What makes a nanobody better against the DUF3781 domain protein from Hyphomicrobiales

The surface in question is mostly helical. The nanobody (VHH) covers a patch built from two helical stretches of the target plus the short loop that follows the first. Small alanines and greasy leucines sit in the middle, with lysine, arginine and histidine around them. The structures and the outcome of every trial below are computed, not measured in the lab. Numbering simply runs along each chain and is not a standard antibody scheme.

Target, DUF3781 domain-containing protein: MDKQYLVIEDTKKLIAANFTNTEMGLVRIAKNLNLQEMDESEIVRHCHKIILSTPISKIKVRGKNYYLYSHEYLAVLTINRSSLGIITAKPYL

Starting nanobody: QVQLQESGGGLVQAGGSLRLSCAASGRTSSINAMGWFRKAPGKEREFVAAILSFTDYTYYADSVKGRFAFSRDNAKNTVYLQMNSLKPEDTAVYYCVAKESLNGRLTVESEYDYWGQGTQVTVSS

Predicted complex (target, then binder):
């Protein structure tokens, strides 16, 4: 099965507690979201806020990834489902 | 540089309650998350709960969810673990933990920089 039927609140809590970033990944997130003035801790805090504020109806599963569509922060986070590593962040209009 | 002191452990009958406290001292402004781990006889150390310093986000292990409540008193640099509906399998040494980095997992013990000495909780049947 490569498709998930339902993202539930426990799924979001798991993501929020266990997501990871590489140093290069944080640089990429900062560049893509125009957050270059933020230090690493501030960028990770921003990621926590995106995840926690994204309603589960805006969390989509496609293949190996979660996609978190944040209207509040105008961003989409792509997170690997197995590792919970943030692959990238992109502007979302 | 950060010291953690647990208190509130003890002996309680199944179904009872205890409240653990953990007081942090030293350079506490560098702490971004605090949590609890526990070690039961014959079992590996396991995650219990964590709380972020910049929000009220709290995450619980499935085995304690709904029974334990984690809270923070910023004025006292103290966190609390209210443990209700205690079971014999909750018997363990409970360790307060703290970490400086927000990067990394809240549930992984190697991510935590500071550890308390532990407090014994014993739940009798």
């Amino acid at each position: 099965m490569d498709k998930q039927y339902l993202v539930i609140e426990d799924t979001k809590k798991l993501i929020a507690a266990n997501f990871t970033n590489t140093e290069m990944g944080l640089v990429r997130i900062a560049k893509n979201l125009n957050l270059q003035e933020m230090d690493e801790s501030e960028i990770v805090r921003h990621c926590h806020k995106i995840i926690l504020s994204t309603p589960i109806s805006k969390i989509k599963v496609r293949g190996k990834n979660y996609y978190l569509y944040s209207h509040e922060y105008l961003a989409v986070l792509t997170i690997n489902r197995s590792s919970l590593g943030i692959i990238t962040a992109k502007p979302y209009l | 540089q950060v010291q953690l002191q647990e208190s509130g452990g003890g002996l309680v009958q199944a179904g009872g309650s205890l409240r653990l406290s953990c007081a942090a001292s030293g350079r506490t402004s560098s702490i971004n998350a605090m949590g609890w781990f526990r070690k039961a006889p014959g079992k590996e150390r396991e995650f219990v709960a964590a709380i972020l310093s910049f929000t009220d986000y709290t995450y619980y292990a499935d085995s304690v969810k709904g029974r334990f409540a984690f809270s923070r008193d910023n004025a006292k640099n103290t966190v609390y673990l209210q443990m209700n509906s205690l079971k014999p399998e909750d018997t363990a040494v409970y360790y307060c933990v703290a970490k400086e980095s927000l990067n990394g997992r809240l549930t992984v013990e190697s991510e935590y920089d500071y550890w308390g000495q532990g407090t014994q909780v014993t739940v009798s049947s």

In the starting model, CDR2 does much of the work. Binder Y57 and Y59 lie over the target's first helical stretch, around K13, L14, A16 and A17, and Y57 also reaches L52. Binder F54 sits on R45 and H48, and L52 of the binder also touches H48. From CDR3, L102 and N103 pack on V44, R105 on N18 and T20, and L106 on A17, while T107 hydrogen-bonds to N18. L102 also reaches R45. N32 in CDR1 hydrogen-bonds to R45, and framework K65 forms a salt bridge with D10. Each trial below is compared with the reference, meaning the best design so far.

Trial 1 is Y57V/L102Y, and it ranks far lower than the reference. In the reference, binder Y57 hydrogen-bonds through its side chain to the backbone of target K13 and packs on A16 and L52, while L102 packs on V44 and R45. The model gives no trustworthy placement for either new side chain. Valine has no ring and no hydroxyl to replace what Y57 offers, which probably hurts, but the pair cannot be split into separate effects. The reference stays as it is.

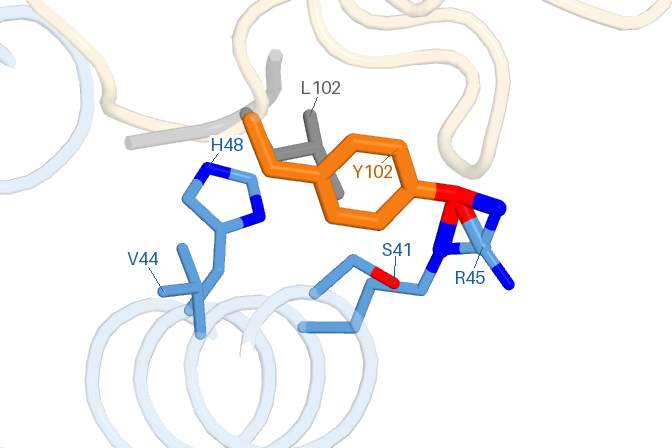
Close-up of L102Y, with the old side chain in gray, the new one in orange and target residues S41, V44, R45 and H48 in blue. In every panel, a dashed line is a polar contact in that particular model; the discussion ignores those that don't recur across predictions.

Trial 2 is Y59Q/N103Y, which is predicted to be severely damaging. Binder Y59 starts out packed on K13, L14 and A17 of the target, and N103 on V44. Neither replacement can be placed with confidence, so the new contacts are unknown. Glutamine is polar and lacks an aromatic ring, a likely poor match for L14 and A17, though N103Y may share the blame. The reference is unchanged.

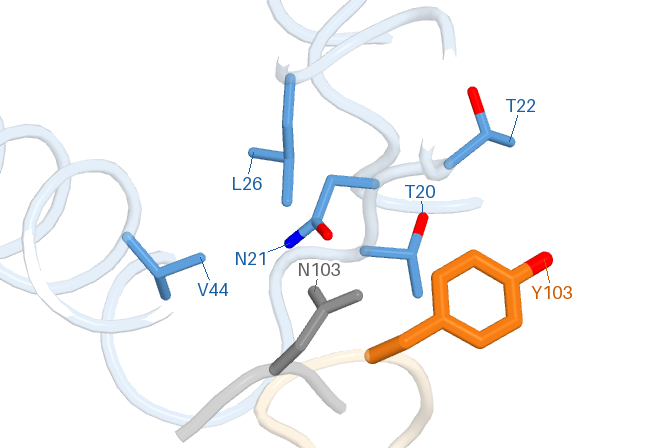
Close-up of N103Y beside target residues T20, N21, T22, L26 and V44.

Trial 3 is L102A/L106Y, and predicted affinity stays about where it was. A102 gives up R45 but still packs on V44, and adds S41. Y106 keeps the backbone-to-backbone hydrogen bond with A17 and the packing there, and it gains both packing and a hydrogen bond with H48. One plausible reading is that the larger tyrosine makes up for the smaller alanine, but only the sum is known. With no gain to bank, neither mutation is carried forward.

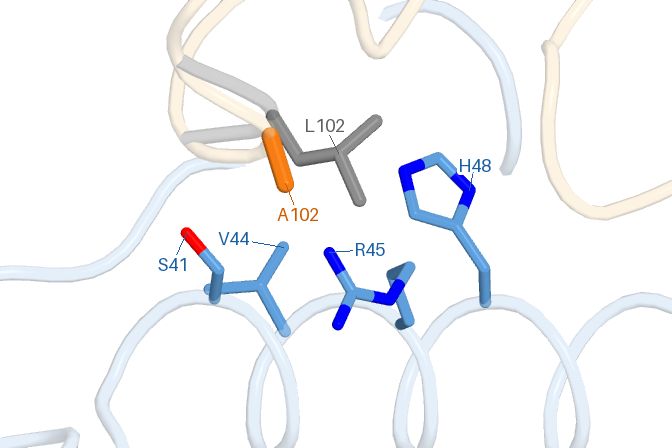
Close-up of L102A beside target residues S41, V44, R45 and H48.

Trial 4 is F54S/T107V, expected to be a much weaker binder. Binder F54 packs on R45 and H48, and T107 hydrogen-bonds to N18. The model settles on no reliable position for S54 or V107. Serine is too small to cover what phenylalanine covers, and valine's side chain cannot hydrogen-bond at all, so either change could plausibly cost something. The trial does not say which matters more, and the reference still has F54 and T107.

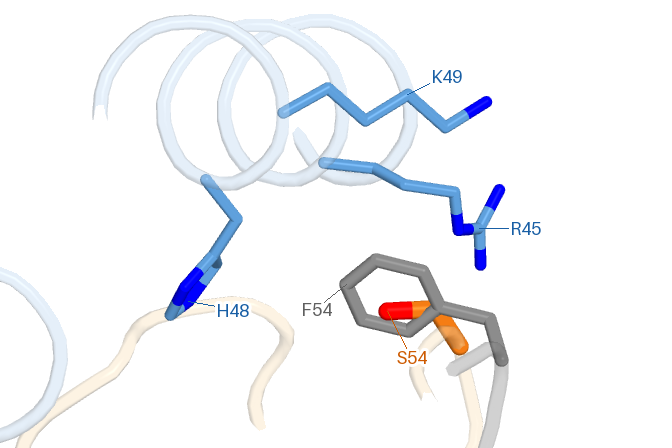
Close-up of F54S, with the variant laid onto the earlier design's pose, beside target residues R45, H48 and K49.

Trial 5 is the single mutation Y59I, and it ranks far lower. This time nothing else changes, so the drop belongs to position 59. Tyrosine there packs on K13, L14 and A17; isoleucine has no dependable modelled position. Since isoleucine is itself greasy, hydrophobicity alone does not seem to be enough, and the tyrosine's larger aromatic side chain is probably part of what counts. Y59 stays.

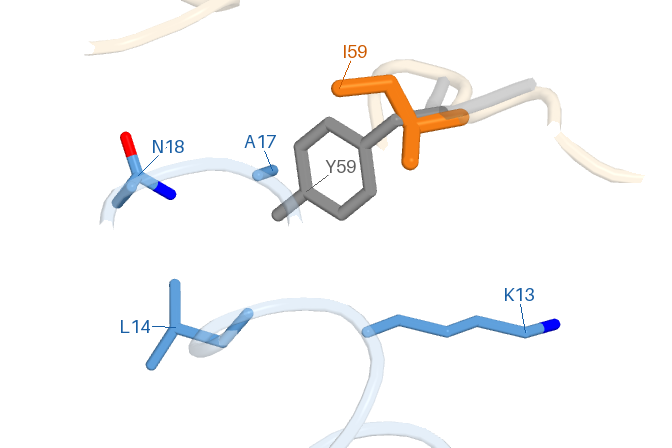
Close-up of Y59I beside target residues K13, L14, A17 and N18.

Trial 6 is Y57R, predicted to be highly damaging on its own. The tyrosine it replaces hydrogen-bonds to the backbone of K13 and packs on A16 and L52. Where R57 goes is not resolved with any confidence. Arginine brings a positive charge to a spot next to the target's own positive K13, and that is a likely handicap. The reference keeps Y57.

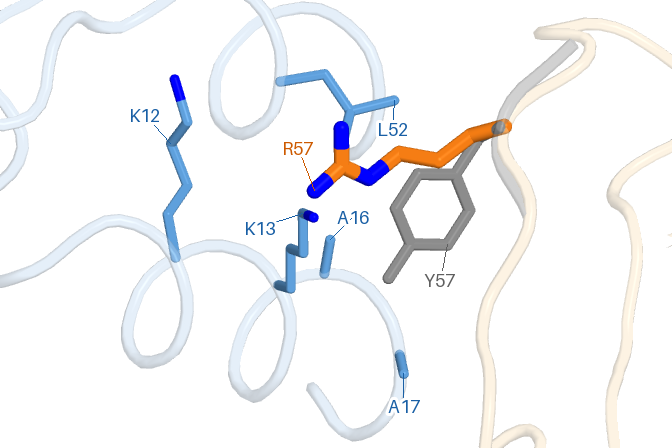
Close-up of Y57R, with the variant laid onto the earlier design's pose, beside target residues K12, K13, A16, A17 and L52.

Trial 7 is F54I/Y57F, and this pair ranks higher, so both mutations enter the reference. I54 keeps its packing on R45 but leaves H48. F57 no longer has the hydroxyl that bonded to the backbone of K13, yet it now packs on K13, A16, A17 and L52. Elsewhere, N103 gains a hydrogen bond to N21 and N32 loses its bond to R45. A plausible reason for the gain is that a purely greasy ring suits the alanines and L52, but the two mutations are not separated here.

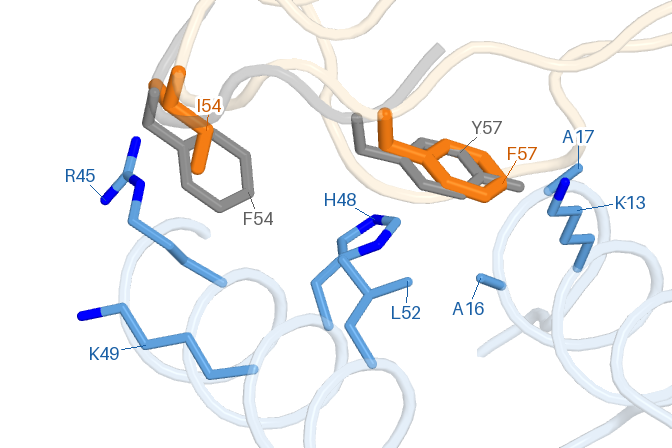
Close-up of Y57F and F54I beside target residues K13, A16, A17, R45, H48, K49 and L52.

Trial 8 is Y59S, tested on the new reference, and predicted affinity falls sharply. Here the new contacts can be read: S59 makes only a marginal touch on A17, and the packing on K13 and L14 is gone. T55 of the binder picks up L52 of the target, while N103 loses its hydrogen bond to N21. The simplest inference is size, because serine is too short to fill the tyrosine's place. Y59 remains.

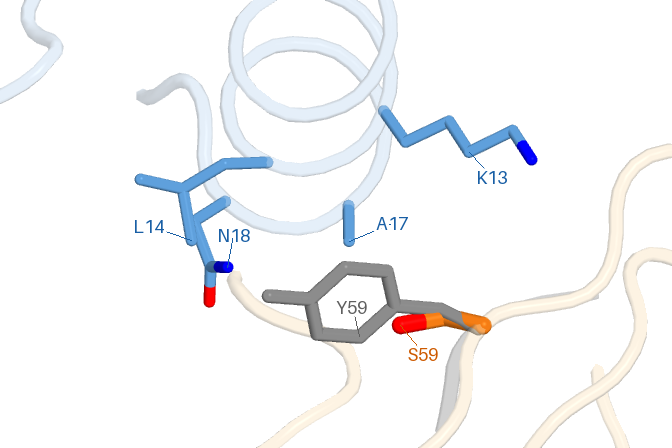
Close-up of Y59S beside target residues K13, L14, A17 and N18.

Trial 9 is F57I/L106W, expected to be a far weaker binder. F57 packs on K13, A16, A17 and L52, and L106 both packs on A17 and shares a backbone-to-backbone hydrogen bond with it. Neither I57 nor W106 comes out with a believable position. Losing the ring at 57 may be the trouble, or the bulk of tryptophan at 106, and this pair cannot tell them apart. Neither is kept.

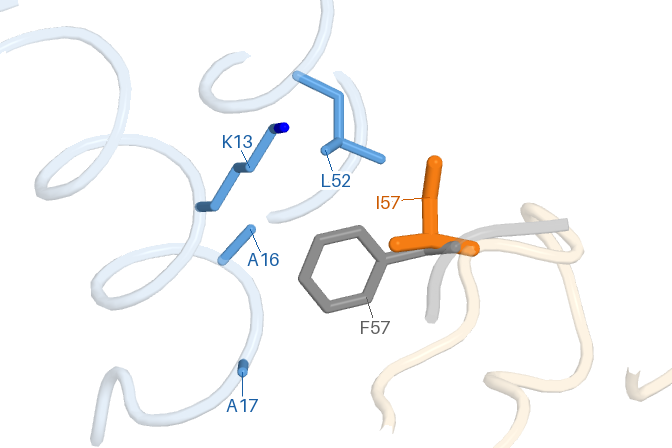
Close-up of F57I beside target residues K13, A16, A17 and L52.

Trial 10 is G104N, and it ranks far lower. On paper the new side chain does well: N104 hydrogen-bonds to the backbone of A16 and packs on F19, where G104 only grazes A17, F19 and T20. The neighbors pay for it. L102 leaves V44 and R45 for E40, and N103 loses its bond to N21, although the backbone of T107 now hydrogen-bonds to N18. A side chain at 104 probably forces the loop to shift. G104 stays.

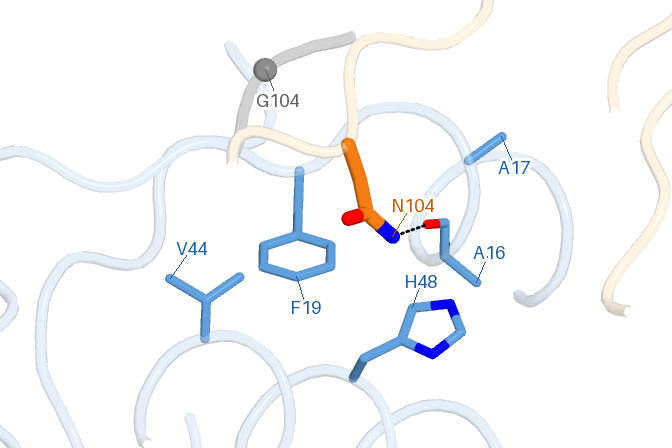
Close-up of G104N, with the old binder laid onto the new pose, beside target residues A16, A17, F19, V44 and H48.

Trial 11 is Y59W/T107Y, predicted to be strongly damaging. Y59 packs on K13, L14 and A17, and T107 hydrogen-bonds to and packs on N18. Both replacements are bulkier, and neither gets a modelled position worth trusting. Crowding is a reasonable guess, but the contacts cannot confirm it or assign it to one residue. The reference keeps Y59 and T107.

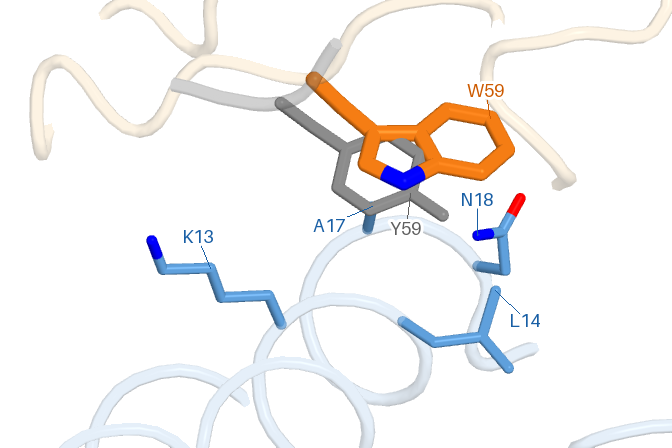
Close-up of Y59W beside target residues K13, L14, A17 and N18.

Trial 12 is F57W/Y59W, and it ranks lower, though the drop is not among the largest. W57 packs on the same four residues as F57, namely K13, A16, A17 and L52, and W59 on the same three as Y59. The only listed loss is R105 coming off T20. The contacts therefore explain little. Two larger side chains may simply fit less well, and neither is adopted.

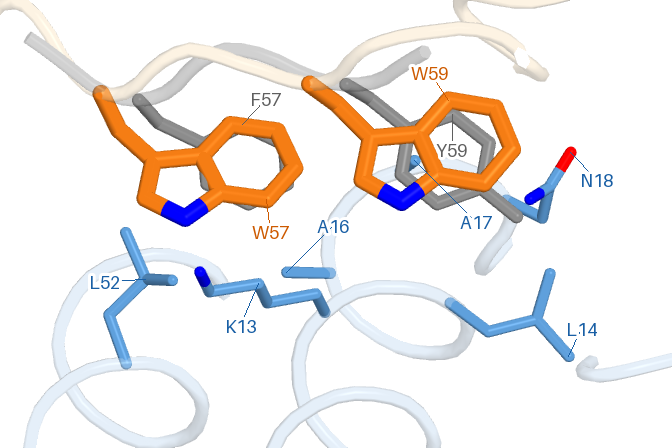
Close-up of F57W and Y59W beside target residues K13, L14, A16, A17, N18 and L52.

Trial 13 is F57I by itself, and the predicted loss is again large. This isolates half of trial 9: F57I is enough to sink a design, so what L106W does remains open. F57 packs on K13, A16, A17 and L52, while I57 has no reliable placement. Isoleucine is greasy but not aromatic, which suggests the flat ring matters here. F57 stays in the reference.

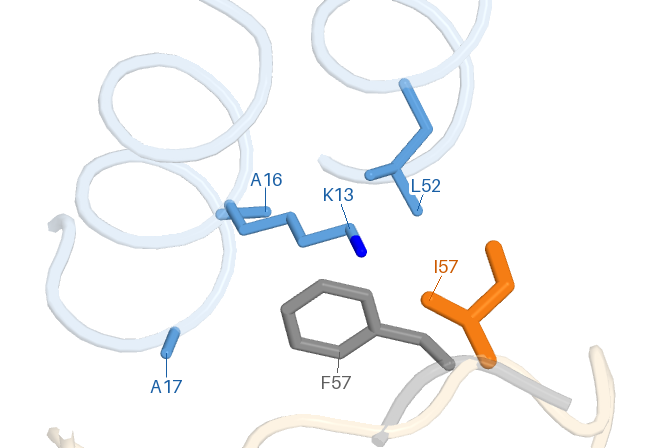
Close-up of F57I beside target residues K13, A16, A17 and L52.

Trial 14 is L102V, predicted to be advantageous, and it joins the reference. L102 packs on V44, R45 and H48 at this stage; V102 packs on S41 and V44 instead. The contact list is no longer than before, so it does not account for the gain. A smaller greasy side chain may fit more neatly against V44.

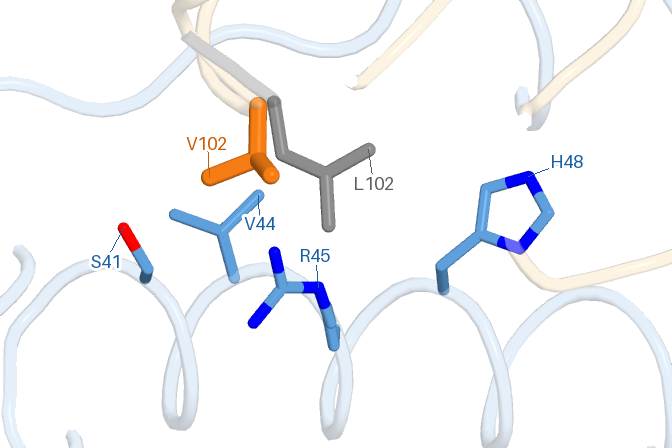
Close-up of L102V beside target residues S41, V44, R45 and H48.

Trial 15 is I54W, and predicted affinity rises, so W54 replaces I54 in the reference. I54 packs on R45 alone, whereas W54 packs on R45, H48 and K49. The likely reason is reach: a large aromatic ring can cover more of this positively charged stretch than isoleucine can.

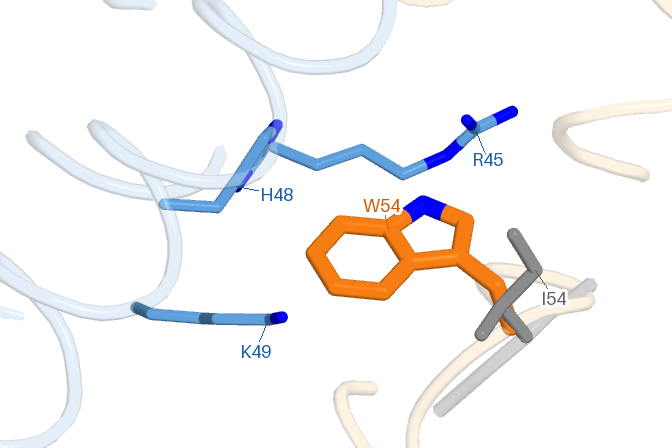
Close-up of I54W beside target residues R45, H48 and K49.

Trial 16 is G104A, which ranks lower, a plain loss. A104 packs on N18 and F19, and two hydrogen bonds appear nearby, one between the backbones of R105 and A17 and one from the backbone of T107 to N18. L52 of the binder also gains H48. Against that, N103 loses both its bond to the backbone of N21 and its packing on V44, and R105 comes off N18. Even a methyl group seems to disturb the loop, so G104 is retained.

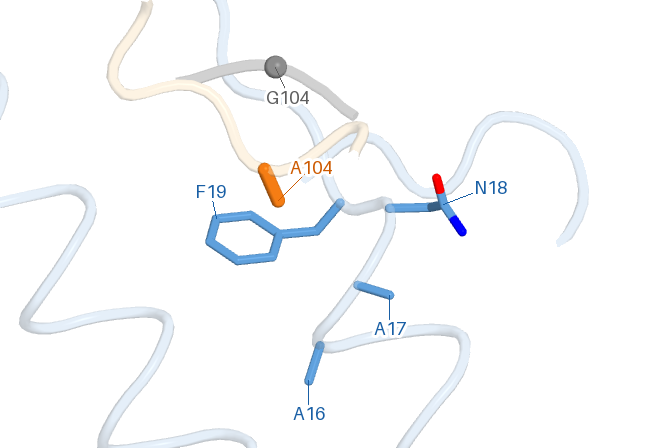
Close-up of G104A beside target residues A16, A17, N18 and F19.

Trial 17 is W54R/T107H, expected to be a much weaker binder. W54 packs on R45, H48 and K49, and T107 hydrogen-bonds to N18. Neither new residue is placed convincingly. R54 would put a positive charge near the target's positive R45 and K49, a probable source of repulsion, but T107H could contribute as well. Both positions revert.

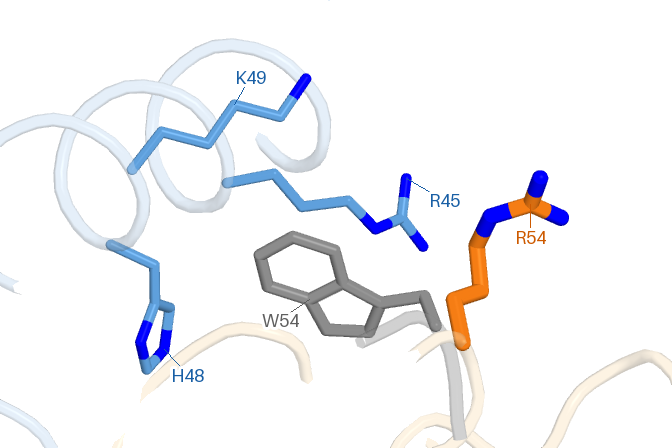
Close-up of W54R, with the variant laid onto the earlier design's pose, beside target residues R45, H48 and K49.

Trial 18 is N103H, and it is predicted to be tolerated, with a rank about level with the reference. N103 hydrogen-bonds to the backbone of N21 and packs on V44. H103 drops both and turns to E40, which it packs on and hydrogen-bonds to. One polar arrangement appears to stand in for the other. Without a gain, N103 stays.

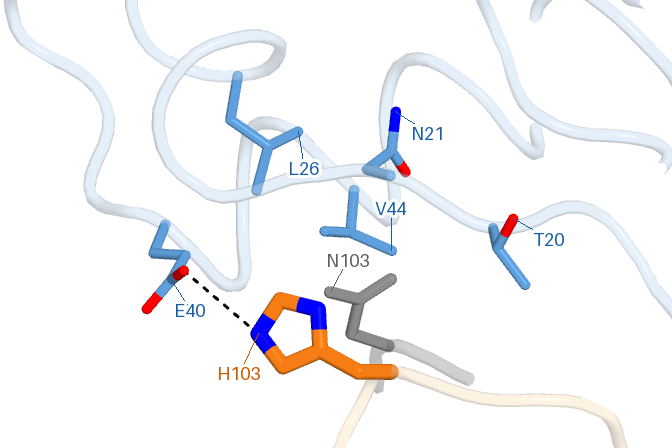
Close-up of N103H beside target residues T20, N21, L26, E40 and V44.

The best design overall is therefore the reference set in trial 15. It differs from the start by F54W, Y57F and L102V, and it ranks far higher than the start.

Final nanobody: QVQLQESGGGLVQAGGSLRLSCAASGRTSSINAMGWFRKAPGKEREFVAAILSWTDFTYYADSVKGRFAFSRDNAKNTVYLQMNSLKPEDTAVYYCVAKESVNGRLTVESEYDYWGQGTQVTVSS

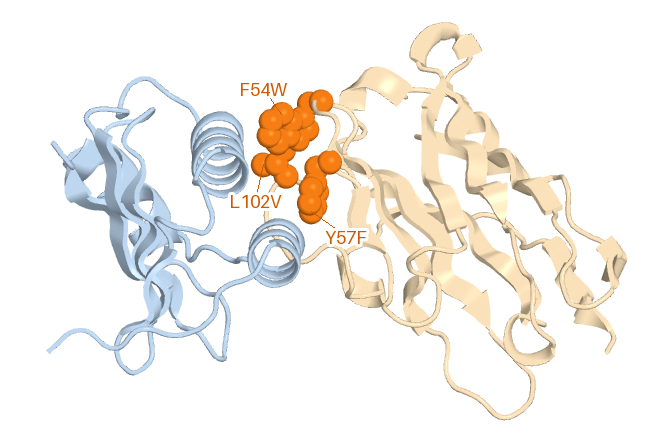
The whole final complex, with the target in pale blue, the binder in pale orange and the side chains that differ from the start as orange spheres.

So what does this target want from a binder? The predictions favor a CDR2 rich in aromatic side chains. Position 57 wants a ring over K13, A16, A17 and L52, and phenylalanine is the best seen. Isoleucine and arginine fail there on their own, and valine fails as part of a pair. Position 59 wants tyrosine against K13, L14 and A17: isoleucine and serine each fail alone, and tryptophan does poorly in both pairs that include it. Position 54 favors a broad ring over R45, H48 and K49. Tryptophan beats isoleucine there in a clean comparison, while serine and arginine appear only in failed pairs.

In CDR3, position 102 wants a modest greasy side chain against V44, with valine ahead of leucine. Position 104 should stay glycine, since both alanine and asparagine cost predicted affinity even while adding contacts of their own. Position 103 accepts asparagine or histidine, so a polar residue looks suitable; tyrosine was seen only in a failed pair. L106 keeps its hold on A17, and tyrosine there is at least compatible with an even result, but tryptophan is unresolved. T107 bonds to N18, and every replacement came with another mutation in a failing pair, so keeping it is caution, not proof. K65, facing D10, and R105, on N18 and T20, were never varied; their contacts are a reason to leave them alone.

What to avoid, then, is small or polar side chains at 59, non-aromatic ones at 57, and any side chain at 104. Extra positive charge beside K13, R45 and K49 also looks unwise, though at 54 that rests on a paired trial. A longer contact list is no guarantee either: N104 and A104 both make more contacts than the glycine they replace, and both designs still rank lower.